# Mutating a nanobody against an XRE family regulator

The target is an XRE family transcriptional regulator from *Hyphomicrobium sulfonivorans*.

Target sequence: MLSQIENGQSVPTILLLKRVADALDVQLSALIAPPEPRRTVVLTRKNATVLSSAGGSFTLRSLLPEHNVMSADIFEGSIAVDHAEVLPSRAEATAESVVIVRGRAELTVGDDSAPILLEEGDAAYVVETDSPRSLRNVFNGETHFYLVRARAANL

Starting nanobody, numbered sequentially along the chain: QVQLQESGGGLVQAGDSLRLSCAASGRVSSDLLIGWFRQAPGKEREFVAASRTTEWYVDSVKGRFTISRNNAKNTVYLQMNSLKPEDTAVYYCVAIWDWDYGSVLRSGGYDYWGQGTQVTVSS

Computed backbone of the complex, before any changes:
């Protein structure tokens, strides 16, 4: 059953828009709805999406809303005592920054590199996006950090 | 390409367990990250769990759900224990080759989707 208003002047236009929506495989509402205004979004700890490893030894809380326009990801993370996490590598170049907020960690970049000690307040900026990387907690409590990952710019 | 087929959904009571399966076929290997999203009625799709060499979970299911993988069969399982009514959703198997933490969490970060299997948890 058609649920549209019976108005001879508007019916052909709506049908044309429906055919365009079908051809593009999108909903009709996407073609006729006004753009939503961009607004400030607050992400609280209570409502954040948290990615956890098995056992909970490594967690990342997203600091960006799911529907955002940034070409980066920002996380607040934690590493349990005596845990090391291997960070995923991507074929597409990315850059990352790790900032220690509480505790101490060792960052290893590449298979043969000596660990880099990061104390509270220290940051590491890494552009070796296809090398293995790991972050190891060397503090006698949880280590907390921020992780920013972005697509690396071409030279 | 990759095809994903879910199975194991159904109607259960709160506190029950279910095991979902996702069989991957086509051009697949152990390097393919395979996971699960779910969509409750009237809500956006949300990440549940993913597996490749390690396993990740959304915090709300940690300790109750376990993802596991049989690479010889290219099949991923989601063992769901202590089910709650809020776990009621269509569960989708998802997959991607080149992933990071951000792409894992976003529905738009996955190239391959199954048809979905309904899980209903009654109180």

Every structure and binding outcome described here is a computational prediction, not a measurement.

## Trial 1: W56L and I96G

What follows from shrinking the binder's Trp56 in CDR2 and Ile96 in CDR3?

Result: Predicted binding is improved, and this becomes the parent sequence. Trp56 packs against the target's Leu51–Ser53 strand, whereas leucine only grazes the serines. Position 96 makes no steady contact either way. Binder Val104 gains packing on target Leu51, but CDR2 loses hydrogen bonds to target Ser52 and Ala54, so the contacts do not readily explain the gain.

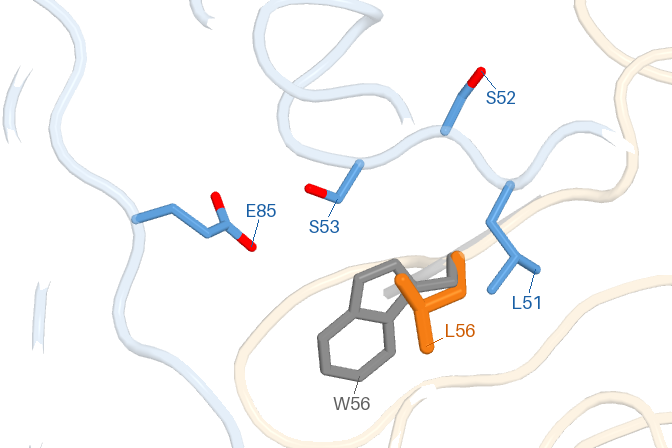
W56L beside target Leu51, Ser52, Ser53 and Glu85, with the old side chain gray, the new orange and target residues blue. The close-ups each come from a single predicted structure, whose polar contacts are dashed; the discussion ignores those that don't recur across predictions.

## Trial 2: D100F and R106K

Can CDR3 exchange an acid for a ring, and arginine for lysine?

Result: The predicted loss is large. In the parent sequence, Asp100 forms salt bridges with target Arg90 and Arg149, and Arg106 with target Asp73. The variant cannot be placed reliably. Phenylalanine's lack of charge is a plausible cause, though lysine's shorter reach may contribute.

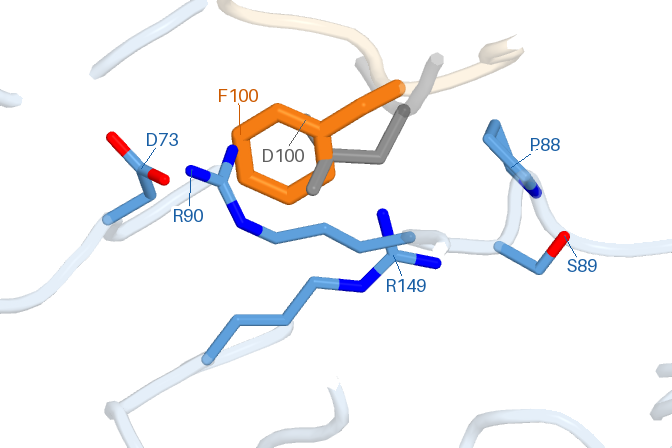
D100F with target Asp73, Arg90 and Arg149.

## Trial 3: R52S and G109S

What does serine do at binder positions 52 in CDR2 and 109 in CDR3?

Result: The pair is superior by the score and joins the parent sequence. Neither Arg52 nor Gly109 has a steady contact, and of the serines only Ser109 brushes the target, at Leu155. Binder Tyr101 gains a hydrogen bond to target Glu85 while leaving Leu147, and binder Leu105 loosens from target Leu51. The benefit may be indirect, through loop shape.

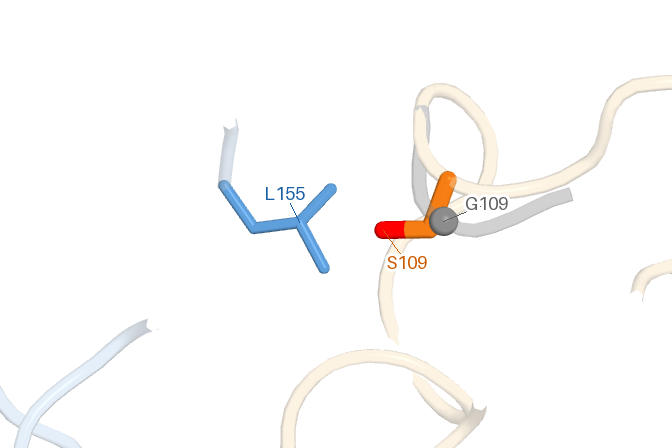
G109S beside target Leu155.

## Trial 4: Y101I and G102L

How do two aliphatic side chains fare in CDR3?

Result: They are predicted to destabilize the complex greatly. Binder Tyr101 covers target Leu51, Phe58, Leu60, Phe75 and Pro88; isoleucine retains only Leu60 and Phe75 and cannot hydrogen-bond to Glu85. Leu102 presses on target Asp73 and Phe75, which glycine only skims. The binder shifts and its Asp98 loses target Arg90, suggesting that redistributed bulk fits poorly.

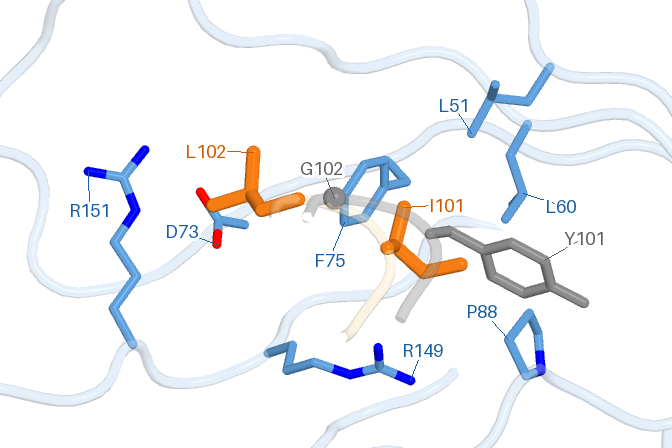
Y101I and G102L with target Leu51, Leu60, Asp73, Phe75 and Pro88.

## Trial 5: D100S and Y101W

What about a small neutral residue next to a larger ring in CDR3?

Result: Predicted binding is sharply reduced. Binder Ser100 offers a hydrogen bond to target Arg149 in place of aspartate's salt bridges. In a shifted pose, Trp101 leaves tyrosine's site for target Leu87, Leu135, Phe145 and Leu147. These hydrophobic contacts apparently do not replace the original fit and charge pairing.

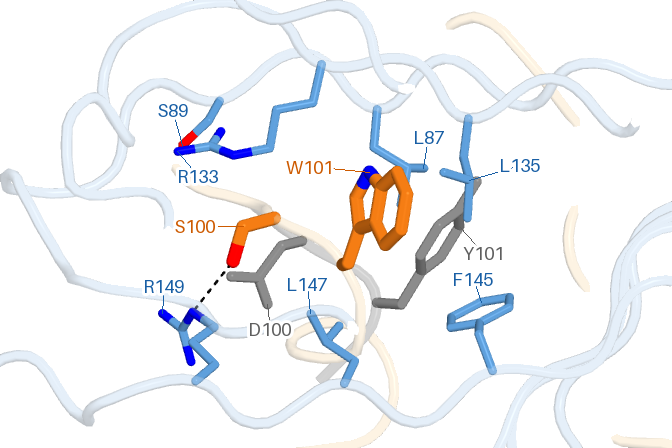
D100S and Y101W near target Leu87, Leu135, Phe145, Leu147 and Arg149, with the old binder overlaid on the new pose.

## Trial 6: D98K and W99I

What happens when CDR3 reverses a charge and gives up a tryptophan?

Result: The variant is far inferior by the score. Binder Asp98 holds a target loop through a salt bridge to Arg90 and hydrogen bonds with Arg90 and Ala91. Lysine, which arginine should repel, merely grazes Ala91. Ile99 also loses tryptophan's packing on target Pro88, so either mutation could be responsible.

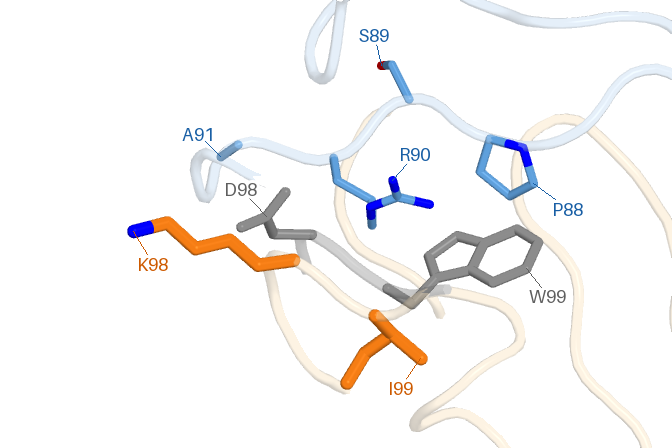
D98K and W99I beside target Pro88 to Ala91.

## Trial 7: L56Q and Y101K

Can polar side chains serve at these CDR2 and CDR3 positions?

Result: A large loss is predicted. Binder Leu56 now rests on target Leu51 and Ser53, and Tyr101 on the hydrophobic patch around target Phe75. The variant has no dependable pose. Burying lysine's charge there is probably costly, and glutamine may suit Leu51 less well.

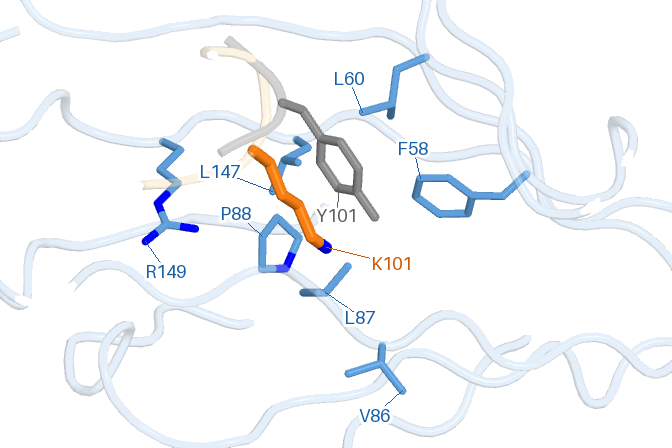
Y101K near target Phe58, Leu60 and Pro88, with the variant overlaid on the earlier pose.

## Trial 8: D98E and L105H

What comes of a longer acid and a histidine in CDR3?

Result: Predicted binding falls steeply. Binder Glu98 keeps the salt bridge to target Arg90 but loses aspartate's hydrogen bonds and packing, hinting that length matters alongside charge. His105 packs on target Thr49, which leucine only brushes, while binder Leu56, Tyr101 and Val104 all lose their packing on target Leu51.

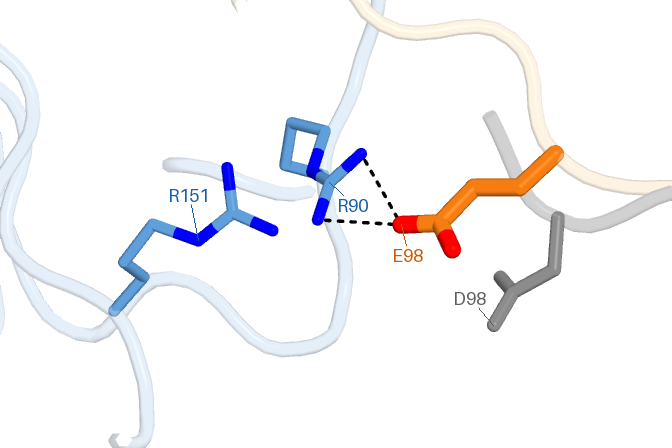
D98E with target Arg90 and Arg151, the old binder overlaid on the new pose.

## Trial 9: V58A and L105Y

How does the binder respond to less bulk in CDR2 and more in CDR3?

Result: The complex is predicted to be much less stable. Binder Val58 lightly touches target Thr49 and Val50, and Leu105 skims Thr49, Leu51 and Phe75. No reliable pose emerges for the variant. Tyrosine might crowd the interface, but such light contacts leave the cause unclear.

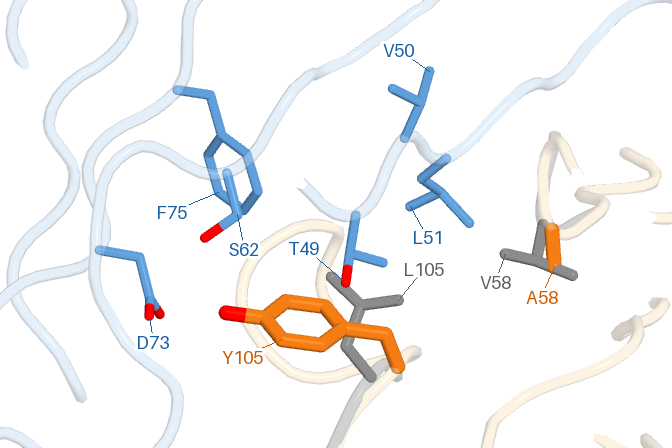
V58A and L105Y near target Thr49, Val50, Leu51 and Phe75, with the variant overlaid on the earlier pose.

## Trial 10: D98M and V104L

Does CDR3 accommodate methionine for aspartate and leucine for valine?

Result: This pair scores far below the parent sequence. Binder Met98, uncharged, has no steady contact where aspartate grips target Arg90 and Ala91. Leu104, although larger, loses valine's packing on target Leu51. Both losses plausibly contribute.

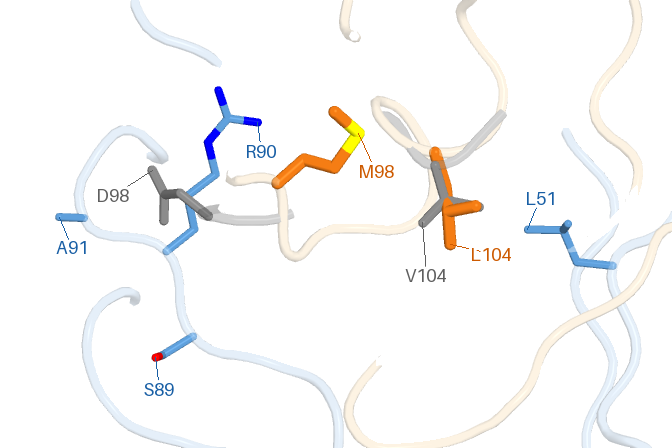
D98M and V104L with target Leu51, Arg90 and Ala91.

## Trial 11: D98Y and L105E

What if CDR3 loses an acid at one position and gains one at another?

Result: Predicted binding is greatly reduced. Binder Tyr98 only grazes target Arg90, and Glu105 packs on target Thr49 and Leu51, which offer no countercharge. The pose moves, and binder Tyr101 loses target Leu51, Phe75 and Glu85. The placement of negative charge seems to matter.

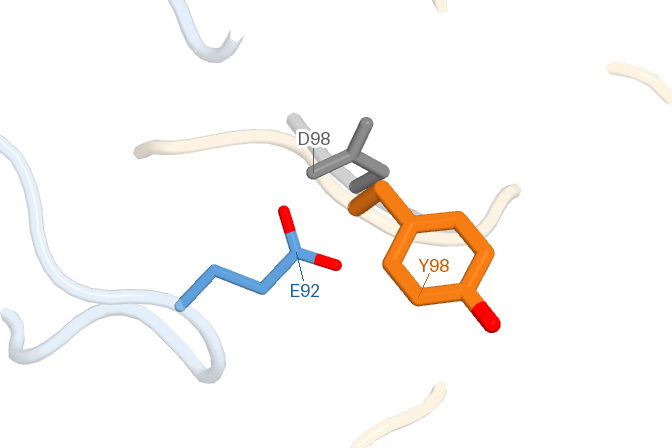
D98Y near target Glu92, with the old binder overlaid on the new pose.

## Trial 12: L56Y and S103W

What do added aromatic rings bring to CDR2 and CDR3?

Result: They bring a large predicted loss. Binder Tyr56 preserves leucine's packing and adds a hydrogen bond to target Glu85. Trp103 finds no steady partner, whereas serine brushes target Arg90. The binder shifts and its Asp98 loses hydrogen bonds to target Arg90 and Ala91, which may outweigh the new bond.

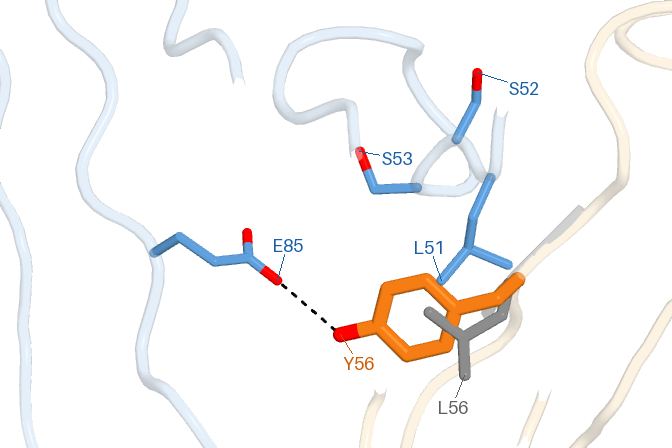
L56Y with target Leu51, Ser52, Ser53 and Glu85.

## Trial 13: E55D and Y101F

What is the effect of shortening a CDR2 acid and removing a CDR3 hydroxyl?

Result: By the score, the variant is much inferior. Binder Asp55 skims target Ser52–Ala54 just as glutamate does. Phe101 stays on the hydrophobic patch and adds target Leu87, Leu147 and Arg149, but loses Leu51 and the Glu85 hydrogen bond. Binder Asp98 also loses its hydrogen bonds, so the hydroxyl may help position the loop.

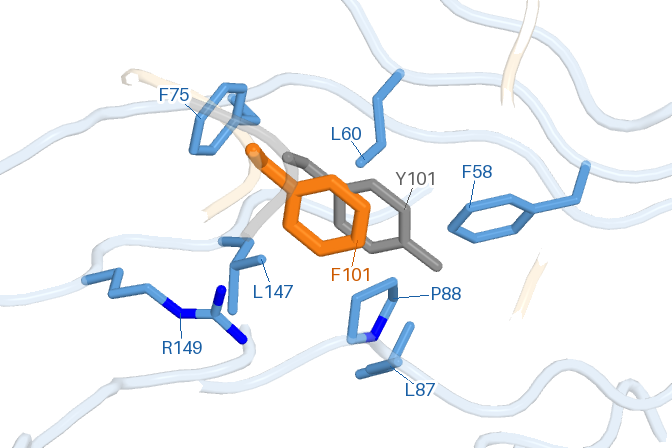
Y101F among target Phe58, Leu60, Phe75, Leu87, Pro88, Leu147 and Arg149.

## Trial 14: L56I and Y57N

How do isoleucine and asparagine perform at neighboring CDR2 positions?

Result: The mutations are predicted to destabilize the complex strongly. Binder Ile56 keeps target Leu51 but loses Ser53, and Asn57 retains tyrosine's backbone hydrogen bond to target Ser52. These modest contact changes do not explain so large a drop.

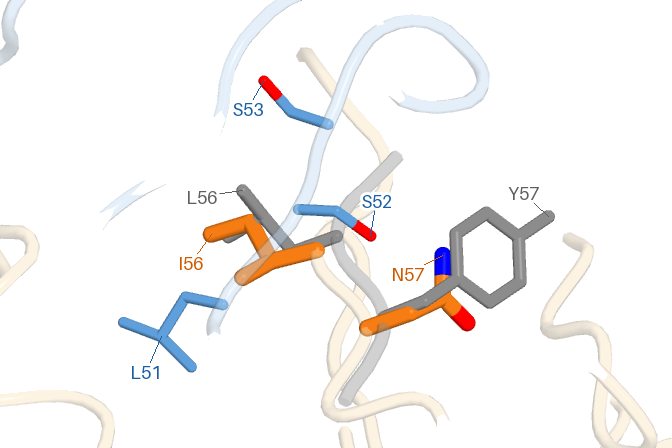
L56I and Y57N along target Leu51, Ser52 and Ser53.

## Trial 15: D59N and Y101F

What happens when a neutralized CDR2 acid accompanies phenylalanine in CDR3?

Result: Predicted binding drops substantially. Binder Asn59 keeps aspartate's packing and backbone hydrogen bond with target Val50. Phe101 loses target Leu51, Phe58 and Glu85, and binder Asp98 loses its salt bridge to target Arg90. Together with trial 13, this casts suspicion on Y101F, although that mutation is never tested alone.

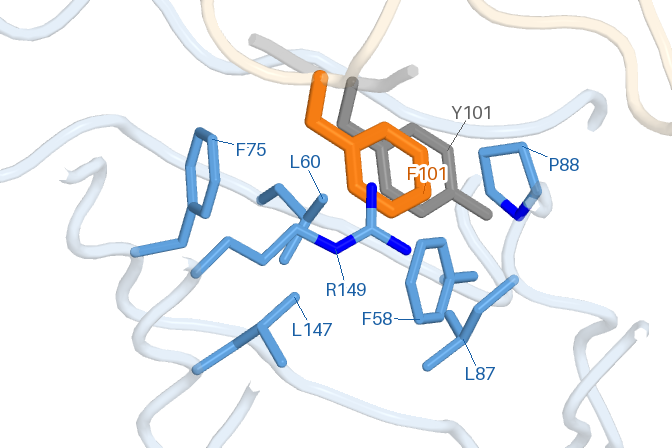
Y101F with target Phe58, Leu60, Phe75, Leu87, Pro88 and Arg149.

## Trial 16: R106L and S109F

Can hydrophobic residues replace polar ones late in CDR3?

Result: The outcome is a large predicted loss. Binder Arg106 pairs with target Asp73 and packs on Arg151 despite their like charges; leucine instead rests on target Glu66. Phe109 loses serine's light touch on target Leu155. The pose shifts and binder Asp98 loosens from target Arg90, suggesting that the Asp73 salt bridge helps orient the loop.

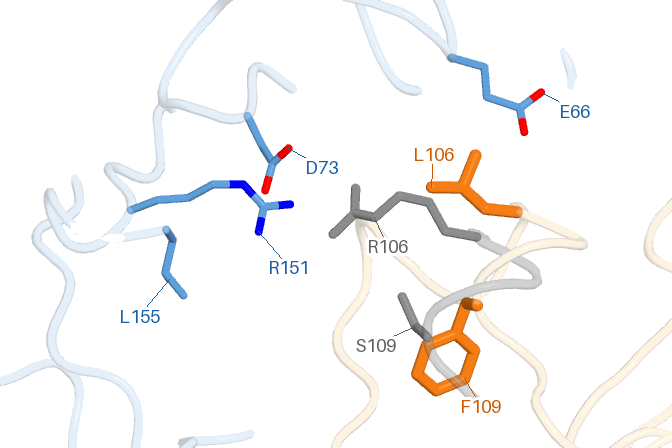
R106L and S109F with target Glu66, Asp73, Arg151 and Leu155.

## What this target wants from a binder

The best design comes from trial 3 and carries R52S, W56L, I96G and G109S. It scores far above the start, with a confidently predicted interface.

Final sequence: QVQLQESGGGLVQAGDSLRLSCAASGRVSSDLLIGWFRQAPGKEREFVAASSTTELYVDSVKGRFTISRNNAKNTVYLQMNSLKPEDTAVYYCVAGWDWDYGSVLRSGSYDYWGQGTQVTVSS

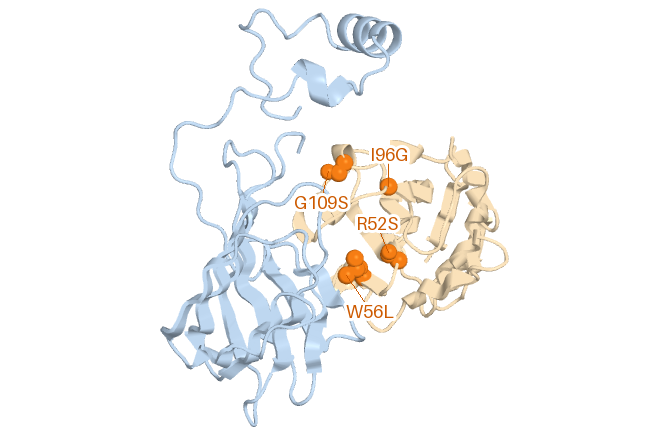
The final complex, with the target pale blue, the binder pale orange and side chains differing from the start as orange spheres.

Because the mutations come in pairs, individual preferences are inferences. The predictions favor a CDR3 with tyrosine at 101, its ring on target Leu51, Phe58, Leu60, Phe75 and Pro88 and its hydroxyl bonded to Glu85. Around it they favor aspartates at 98 and 100 facing target Arg90 and, for Asp100, Arg149, along with tryptophan at 99 on target Pro88 and arginine at 106 opposite target Asp73.

In CDR2, they favor backbone hydrogen bonds from binder Tyr57 and Asp59 to target Ser52 and Val50. Nonpolar side chains at binder Phe47, Leu56 and Val104 cover target Leu51.

The predictions argue against removing or lengthening the CDR3 acids, replacing Tyr101 even with another aromatic, or adding bulk at binder positions 102 to 105. New contacts that come at the expense of Asp98's hold on the target's Arg90 loop consistently accompany weaker predicted binding.